A tyrosine on a helix, close to a proline-containing loop and several acidic side chains, marked the binding site on the target, a bacterial HEPN domain-containing protein. The binder was an antibody Fv, numbered sequentially along each chain. All structures and binding outcomes were predicted, and none was measured.

Target sequence: MIDIQKQIEHWQSNAIEDWQVARDLIDDGRIRHGLFFVHLSLEKVLKAHVIRNTQDLAPRIHNLVRLAQSAALEISPDYLDVLADMNAFNLEGRYPDVDLPLPTIEETHNYLARSEEVFQWLMSQLS

Starting design: VH: QVQLVQSGAEVKKPGASVKVSCKAFGYTFTDYAIHWVRQAPGQGLEWVGWIRPSDGETNYAQKFQGRVTMTRDTSISTAYMELSRLRSDDTAVYYCARSGLFSPHFHIWGQGTMVTVSS VL: DIQMTQSPSSVSASVGDRVTIACRASESIDDDLNWYQQRPGKAPQLLIYAAILLRSGVPSRFSGSGSGTDFTLTINSLQPEDFATYYCQQYFSSRLTFGGGTKLEIK

Modelled complex:
Amino acid sequence: MIDIQKQIEHWQSNAIEDWQVARDLIDDGRIRHGLFFVHLSLEKVLKAHVIRNTQDLAPRIHNLVRLAQSAALEISPDYLDVLADMNAFNLEGRYPDVDLPLPTIEETHNYLARSEEVFQWLMSQLS
Amino acid sequence: QVQLVQSGAEVKKPGASVKVSCKAFGYTFTDYAIHWVRQAPGQGLEWVGWIRPSDGETNYAQKFQGRVTMTRDTSISTAYMELSRLRSDDTAVYYCARSGLFSPHFHIWGQGTMVTVSS
Amino acid sequence: DIQMTQSPSSVSASVGDRVTIACRASESIDDDLNWYQQRPGKAPQLLIYAAILLRSGVPSRFSGSGSGTDFTLTINSLQPEDFATYYCQQYFSSRLTFGGGTKLEIK
């Protein structure tokens, strides 16, 4: 028996935990992994929204834009831009050790701040 | 308003070089990448490369490796593309365009610079 | 490099028609696809990014669909101002590539 509210709370709680991991990693200069955990946090809170909308199990989707679409949320264009940009840090579909250019520390703080606004807004909409 | 303004049209002979400028207005120049895209008359769009103004890092399309150099001057918010050993098939409109570094989608384009290479 | 193949290369249609334009990637690019409109003599303009997201101010008659390798731009109820060339562009790779373009001609 699927307990929808318990599922929502599970994903929400895990999103909060991963957000703290992301901040800790970025504070330690672990930029690539920190931004991956930013992506993962956004993914998990969006999955909570999808469960609320569909009344079914979380989808096996990592794309933040597709998740936002499935959640049927009224998301501002600025926040959708952030979700689209943060898909670049979904490392599960890529070689883990690919030597891609890292963002600068200034770029990282920009994306962290913009992502935090989206994350907090998504959390607030879960009532 | 956010705007990219490019230098004027150029006429060059084969074997010469051309340097096109792209001046940014209305935003923090070092927060975004600048891409260069060209379009030969009657042809499609062709990506040339990008530069990250914050540190000057570049990435060039393989076709242009060894002939293109992209630079910037952050003190005047200006990006440059220099193409050397020009050939007649380098005749094109050269656009600069702004993007984010991770999801290159070009909201903002310069007006284009016609470069004509003729003997 | 990832090759982007657009079809058809041109299409003639009437005002009010529904038009679809296809773009195929040589390998999976997830949703990392943009669509641009270029009117004659003008710089390209972004219509759709991340495969499905309409740029602010783009009319709702435009829509994007697809993921992976096969993508479609759809224009419902074609208008005279839609006479243009349309390009897809992938950004999955650090080396960007455009499709060859589709010229939409109004009958």

Round 1 made light-chain D31S in CDR-L1, where the aspartate hydrogen-bonded to target Asn63 and formed a salt bridge with target Arg66. With this mutation, the starting design was predicted to remain by far the better binder. The variant could not be placed reliably, which suggested that the charge pair mattered in this background.

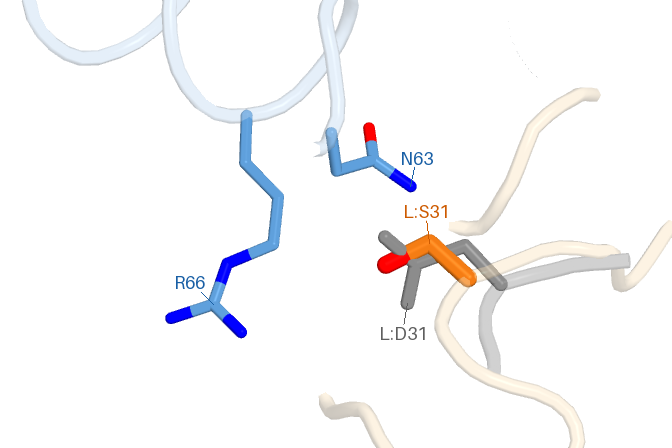
Light-chain D31S near target Asn63 and Arg66, with the old side chain gray, the new one orange and target residues blue. Only one of the repeated predictions is pictured each time, with dashes for its possible hydrogen bonds; the text follows the consensus of the predictions, so the two can differ.

Round 2 combined heavy-chain R52Y and S103R with light-chain I52A and F92L. On the target, the original residues respectively hydrogen-bonded to the Leu102 backbone, hydrogen-bonded to Asp85, lay against Val65 and Arg66, and grazed Arg94. The predicted effect on binding was severely detrimental. No dependable complex emerged, and no single mutation could be blamed.

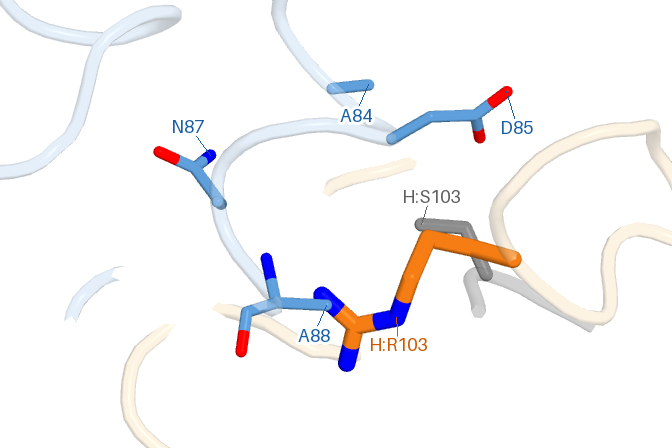
Heavy-chain S103R, overlaid on the earlier pose, near target Ala84, Asp85, Asn87 and Ala88.

Round 3 introduced heavy-chain A33Y and I34M at CDR-H1 positions that lacked stable target contacts. With the starting design as the baseline, the pair raised predicted affinity and was carried forward. Heavy-chain Tyr33 brushed target Glu107, the methionine made no lasting contact, and heavy-chain Leu101 gained packing against target Tyr111. The benefit may therefore have come indirectly, through the positioning of CDR-H3.

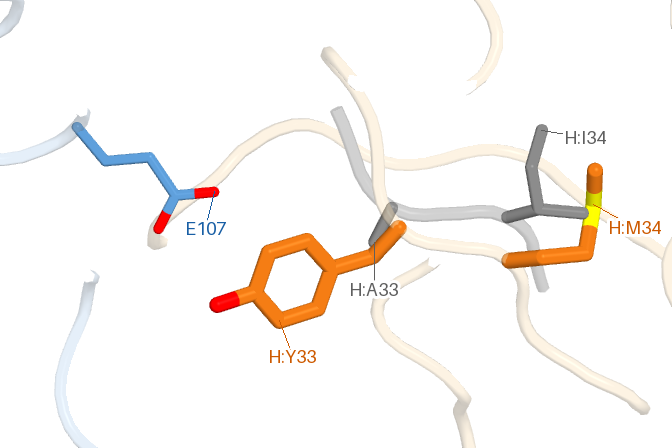
Heavy-chain A33Y and I34M with target Glu107.

Round 4 tested heavy-chain S103N in CDR-H3, where the serine touched and hydrogen-bonded to target Asp85. After the mutation, the binder was expected to bind about as before, and serine was retained. Asparagine made the same contacts, suggesting that either small, neutral donor suited this carboxylate.

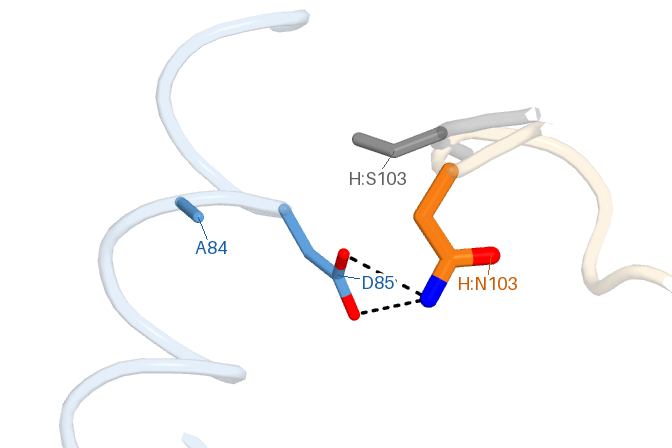
Heavy-chain S103N beside target Ala84 and Asp85.

Round 5 made light-chain D31Y, replacing the partner of target Asn63 and Arg66. Swapping in tyrosine gave a much weaker binder in the prediction. No reliable binding geometry was found, and both the lost charge and the added bulk may have contributed.

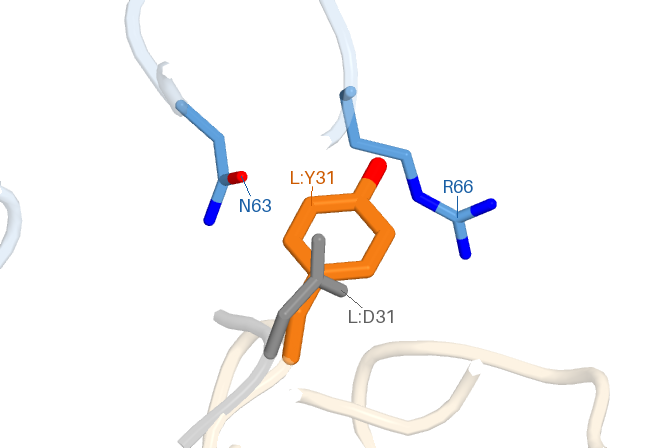
Light-chain D31Y beside target Asn63 and Arg66.

Round 6 paired heavy-chain R52L with light-chain S94T. The CDR-H2 arginine bonded to the target Leu102 backbone, rested on target Thr104 and formed a salt bridge with target Glu107. The CDR-L3 serine hydrogen-bonded to target Asp97 and touched target Leu100. With both replaced, the best design so far was predicted to be much the better binder. The variant had no trustworthy placement. Leucine could supply neither of the arginine's polar interactions, a plausible cause, although the threonine could not be cleared.

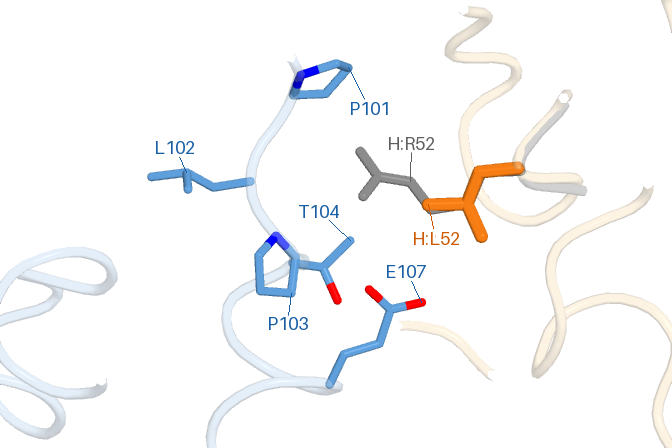
Heavy-chain R52L, overlaid on the earlier pose, near target Leu102, Thr104 and Glu107.

Round 7 combined heavy-chain S103H with light-chain D31S, I52A and F92L. On the target, the outgoing serine engaged Asp85, the aspartate Asn63 and Arg66, the isoleucine Val65, Arg66 and Gln69, and the phenylalanine Arg94. The computed effect on binding was strongly detrimental. The complex was too uncertain to interpret, though the set included D31S, which had already fared badly alone.

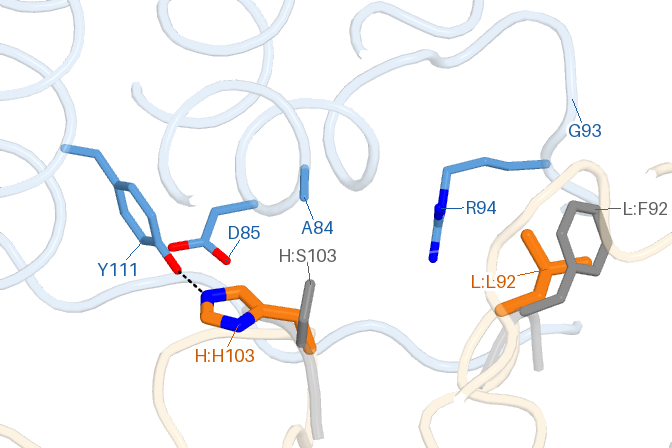
Heavy-chain S103H and light-chain F92L with target Asp85, Arg94 and Tyr111.

Round 8 made heavy-chain D55N, S103R and H105R with light-chain I52V. The aspartate had grazed target Thr104, the serine had bonded to target Asp85, which the histidine only brushed, and the isoleucine had covered target Val65, Arg66 and Gln69. Relative to the best design so far, the set lowered predicted affinity. Heavy-chain Arg105 formed a salt bridge with target Asp85, while heavy-chain Arg103 reached target Ala88 and the target Asn87 backbone. However, the asparagine had no stable contact, the valine only skimmed its neighbors, and light-chain Asp30 lost a salt bridge to target Arg94. These losses may have outweighed the gains.

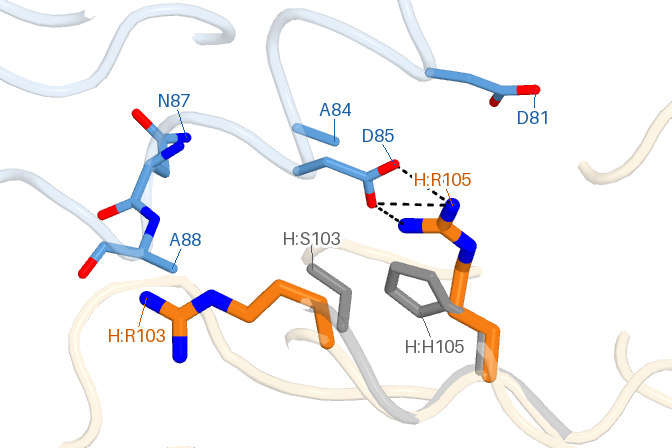
Heavy-chain S103R and H105R near target Asp81, Asp85, Asn87 and Ala88.

Round 9 combined heavy-chain Y33H, R52A and F102M with light-chain D32L. On the target, the tyrosine brushed Glu107, the arginine held Leu102, Thr104 and Glu107, and the aspartate paired with Arg94. The phenylalanine nestled among target Leu35, Asp85, Phe89, Pro103 and Tyr111. After these mutations, the binder was expected to bind far more loosely. No credible complex was available to separate their effects.

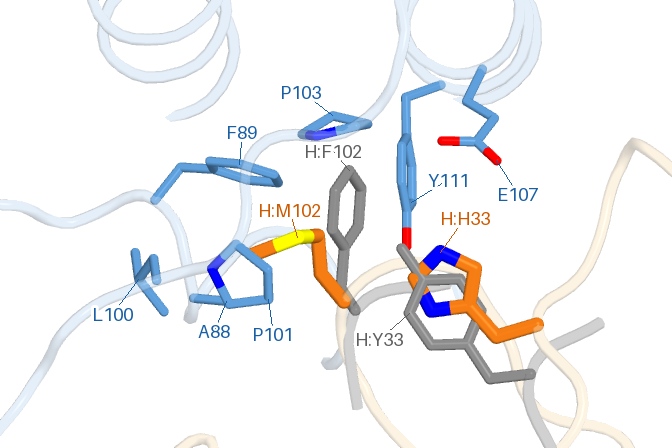
Heavy-chain F102M and Y33H near target Phe89, Pro103, Glu107 and Tyr111.

Round 10 introduced heavy-chain N59K, F102V and F106N with light-chain D31S. Heavy-chain Asn59 and Phe106 had no persistent target contacts, heavy-chain Phe102 occupied the largely hydrophobic patch around target Tyr111, and light-chain Asp31 held target Asn63 and Arg66. Swapping in all four produced a stronger predicted binder, and they were carried forward. The lysine formed a salt bridge with target Asp99, the valine lay against target Asp85 and Ala88, and the serine hydrogen-bonded to target Arg66.

Elsewhere, heavy-chain Leu101 traded target Glu107 and Tyr111 for target Pro101, and heavy-chain His105 met target Asp81. Target Arg94 lost its salt bridge to light-chain Asp30 but gained a hydrogen bond to the backbone of light-chain Phe92. This rearrangement may explain why D31S was now tolerated, but no mutation could be credited individually.

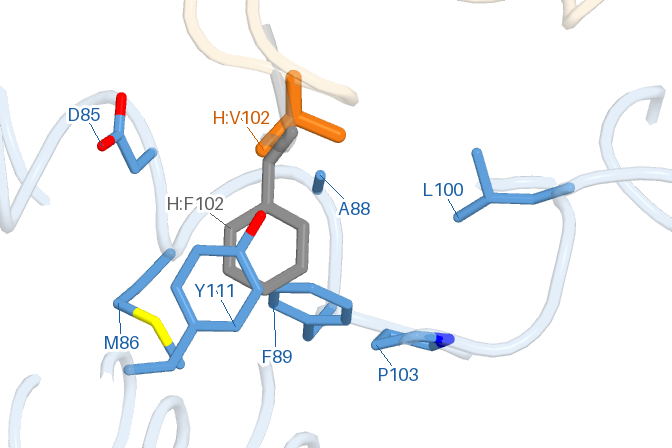
Heavy-chain F102V among target Asp85, Ala88, Phe89, Pro103 and Tyr111.

Round 11 tested light-chain D32S, where the aspartate formed a salt bridge with target Arg94. With this mutation, the best design so far was predicted to be outperformed, and the serine was kept. It made no consistent target contact, so the contacts did not explain the gain.

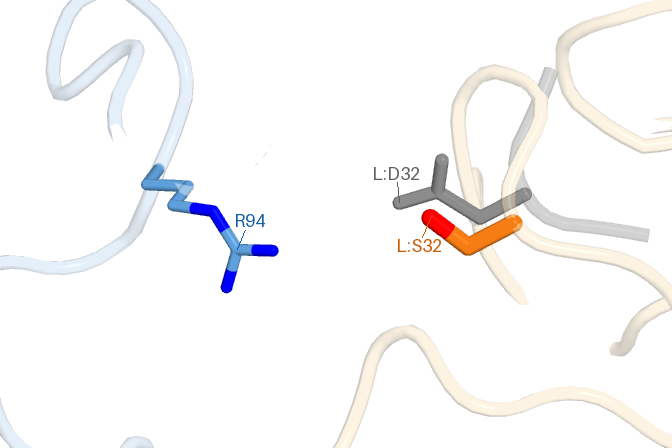
Light-chain D32S beside target Arg94.

Round 12 combined heavy-chain D55L with light-chain S31R, L53I and S93A. On the target, the old residues respectively grazed Thr104, hydrogen-bonded to Asn63, rested on Val65 and Leu80, and hydrogen-bonded to Asp99. The modelled effect on binding was highly detrimental. The variant's position was uncertain, leaving lost hydrogen bonds and altered side-chain shape as possible causes.

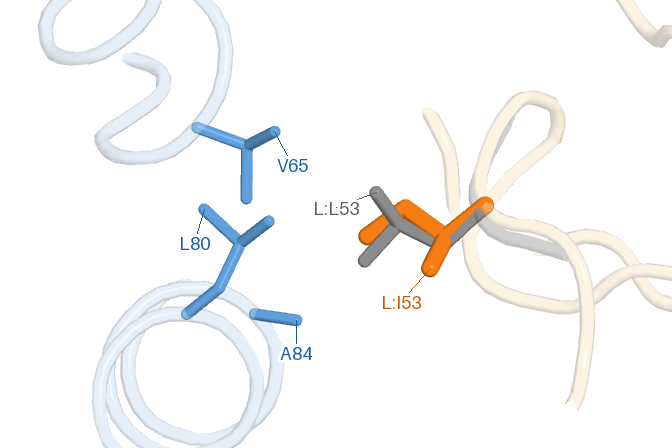
Light-chain L53I, overlaid on the earlier pose, near target Val65, Leu80 and Ala84.

Round 13 paired heavy-chain R52Y with light-chain S94R. The original arginine still held target Leu102, Thr104 and Glu107, while the serine now hydrogen-bonded to both the backbone and side chain of target Asp99. Against the best design so far, the pair sharply lowered computed affinity. No convincing complex formed, perhaps because polar contacts on both sides of the target loop were disturbed.

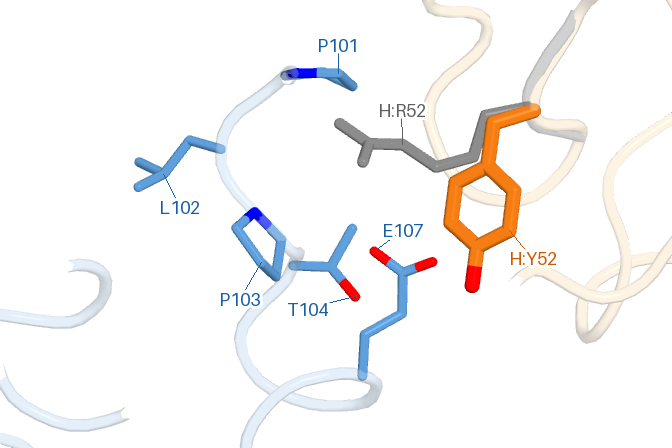
Heavy-chain R52Y, overlaid on the earlier pose, near target Leu102, Thr104 and Glu107.

Round 14 made heavy-chain Y33F, where the tyrosine lightly touched target Pro101 and Glu107. Afterward, the binder was predicted to bind much as before, and tyrosine stayed. Phenylalanine settled against target Pro101, implying that the hydroxyl contributed little.

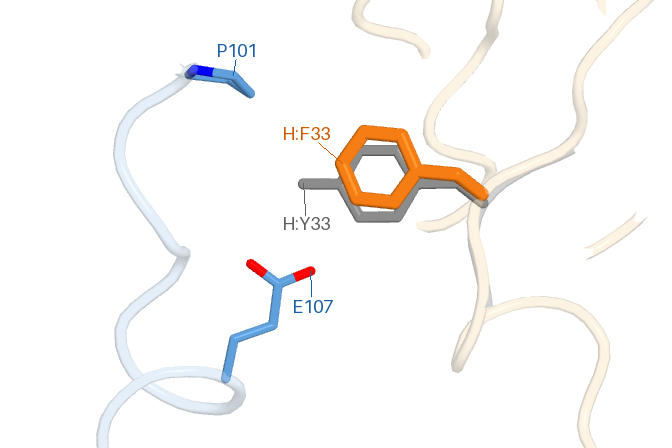
Heavy-chain Y33F with target Pro101 and Glu107.

Round 15 combined heavy-chain R52K with light-chain I52L, L53T and F92Y. On the target, the arginine engaged Leu102, Thr104 and Glu107, the isoleucine skimmed Val65 and Gln69, the leucine covered Val65 and Leu80, and the phenylalanine held Arg94. Swapping these out left a far weaker predicted binder, with no reliable placement. Lysine may not have reproduced arginine's bonding geometry, and threonine may have suited the hydrophobic patch poorly, but neither was tested alone.

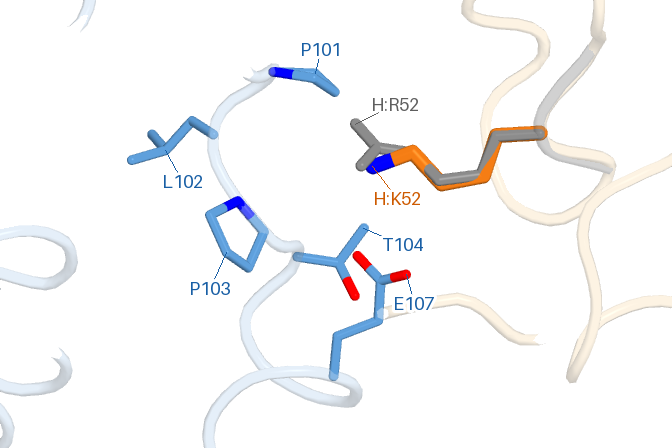
Heavy-chain R52K, overlaid on the earlier pose, near target Leu102, Thr104 and Glu107.

The best design overall came from round 11 and carried heavy-chain A33Y, I34M, N59K, F102V and F106N with light-chain D31S and D32S. It was predicted to bind far better than the starting design, with a confidently modelled interface.

Final design: VH: QVQLVQSGAEVKKPGASVKVSCKAFGYTFTDYYMHWVRQAPGQGLEWVGWIRPSDGETKYAQKFQGRVTMTRDTSISTAYMELSRLRSDDTAVYYCARSGLVSPHNHIWGQGTMVTVSS VL: DIQMTQSPSSVSASVGDRVTIACRASESIDSSLNWYQQRPGKAPQLLIYAAILLRSGVPSRFSGSGSGTDFTLTINSLQPEDFATYYCQQYFSSRLTFGGGTKLEIK

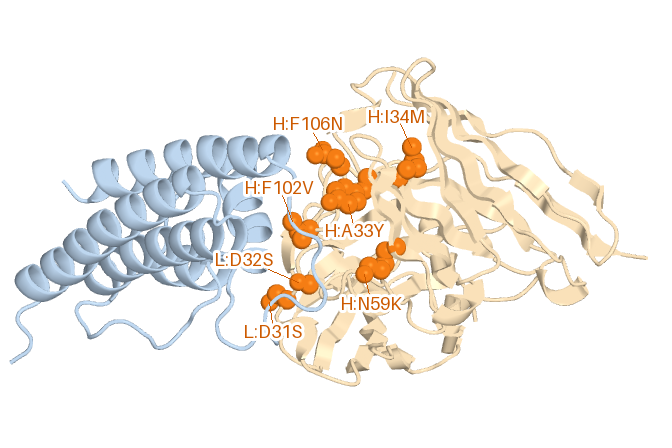
The final complex, with the target pale blue, the binder pale orange and side chains that differ from the start as orange spheres.

Along the target loop, the predictions favored arginine at heavy-chain 52 for target Leu102, Thr104 and nearby Glu107, hydrophobic heavy-chain Trp50 and Leu101 against target Pro101, light-chain Phe92 against target Arg94, and light-chain Ser93 and Ser94 bonded to target Asp99. On the helices, they favored a small neutral donor at heavy-chain 103 alongside heavy-chain His105 for target Asp85, and light-chain Tyr49 for target Asp81. Nonpolar packing came from heavy-chain Val102 on target Ala88 and Tyr111 and from light-chain Leu53 on target Val65 and Leu80. Tyrosine or phenylalanine served at heavy-chain 33, and serine was preferred to aspartate at light-chain 32.

The predictions disfavored every variant that replaced heavy-chain Arg52 or put arginine or histidine at heavy-chain 103, although these changes always came with others. Variants with bulky residues at light-chain 31 also fared poorly, and serine there, ultimately bonded to target Asn63, was accepted only alongside the heavy-chain mutations of round 10.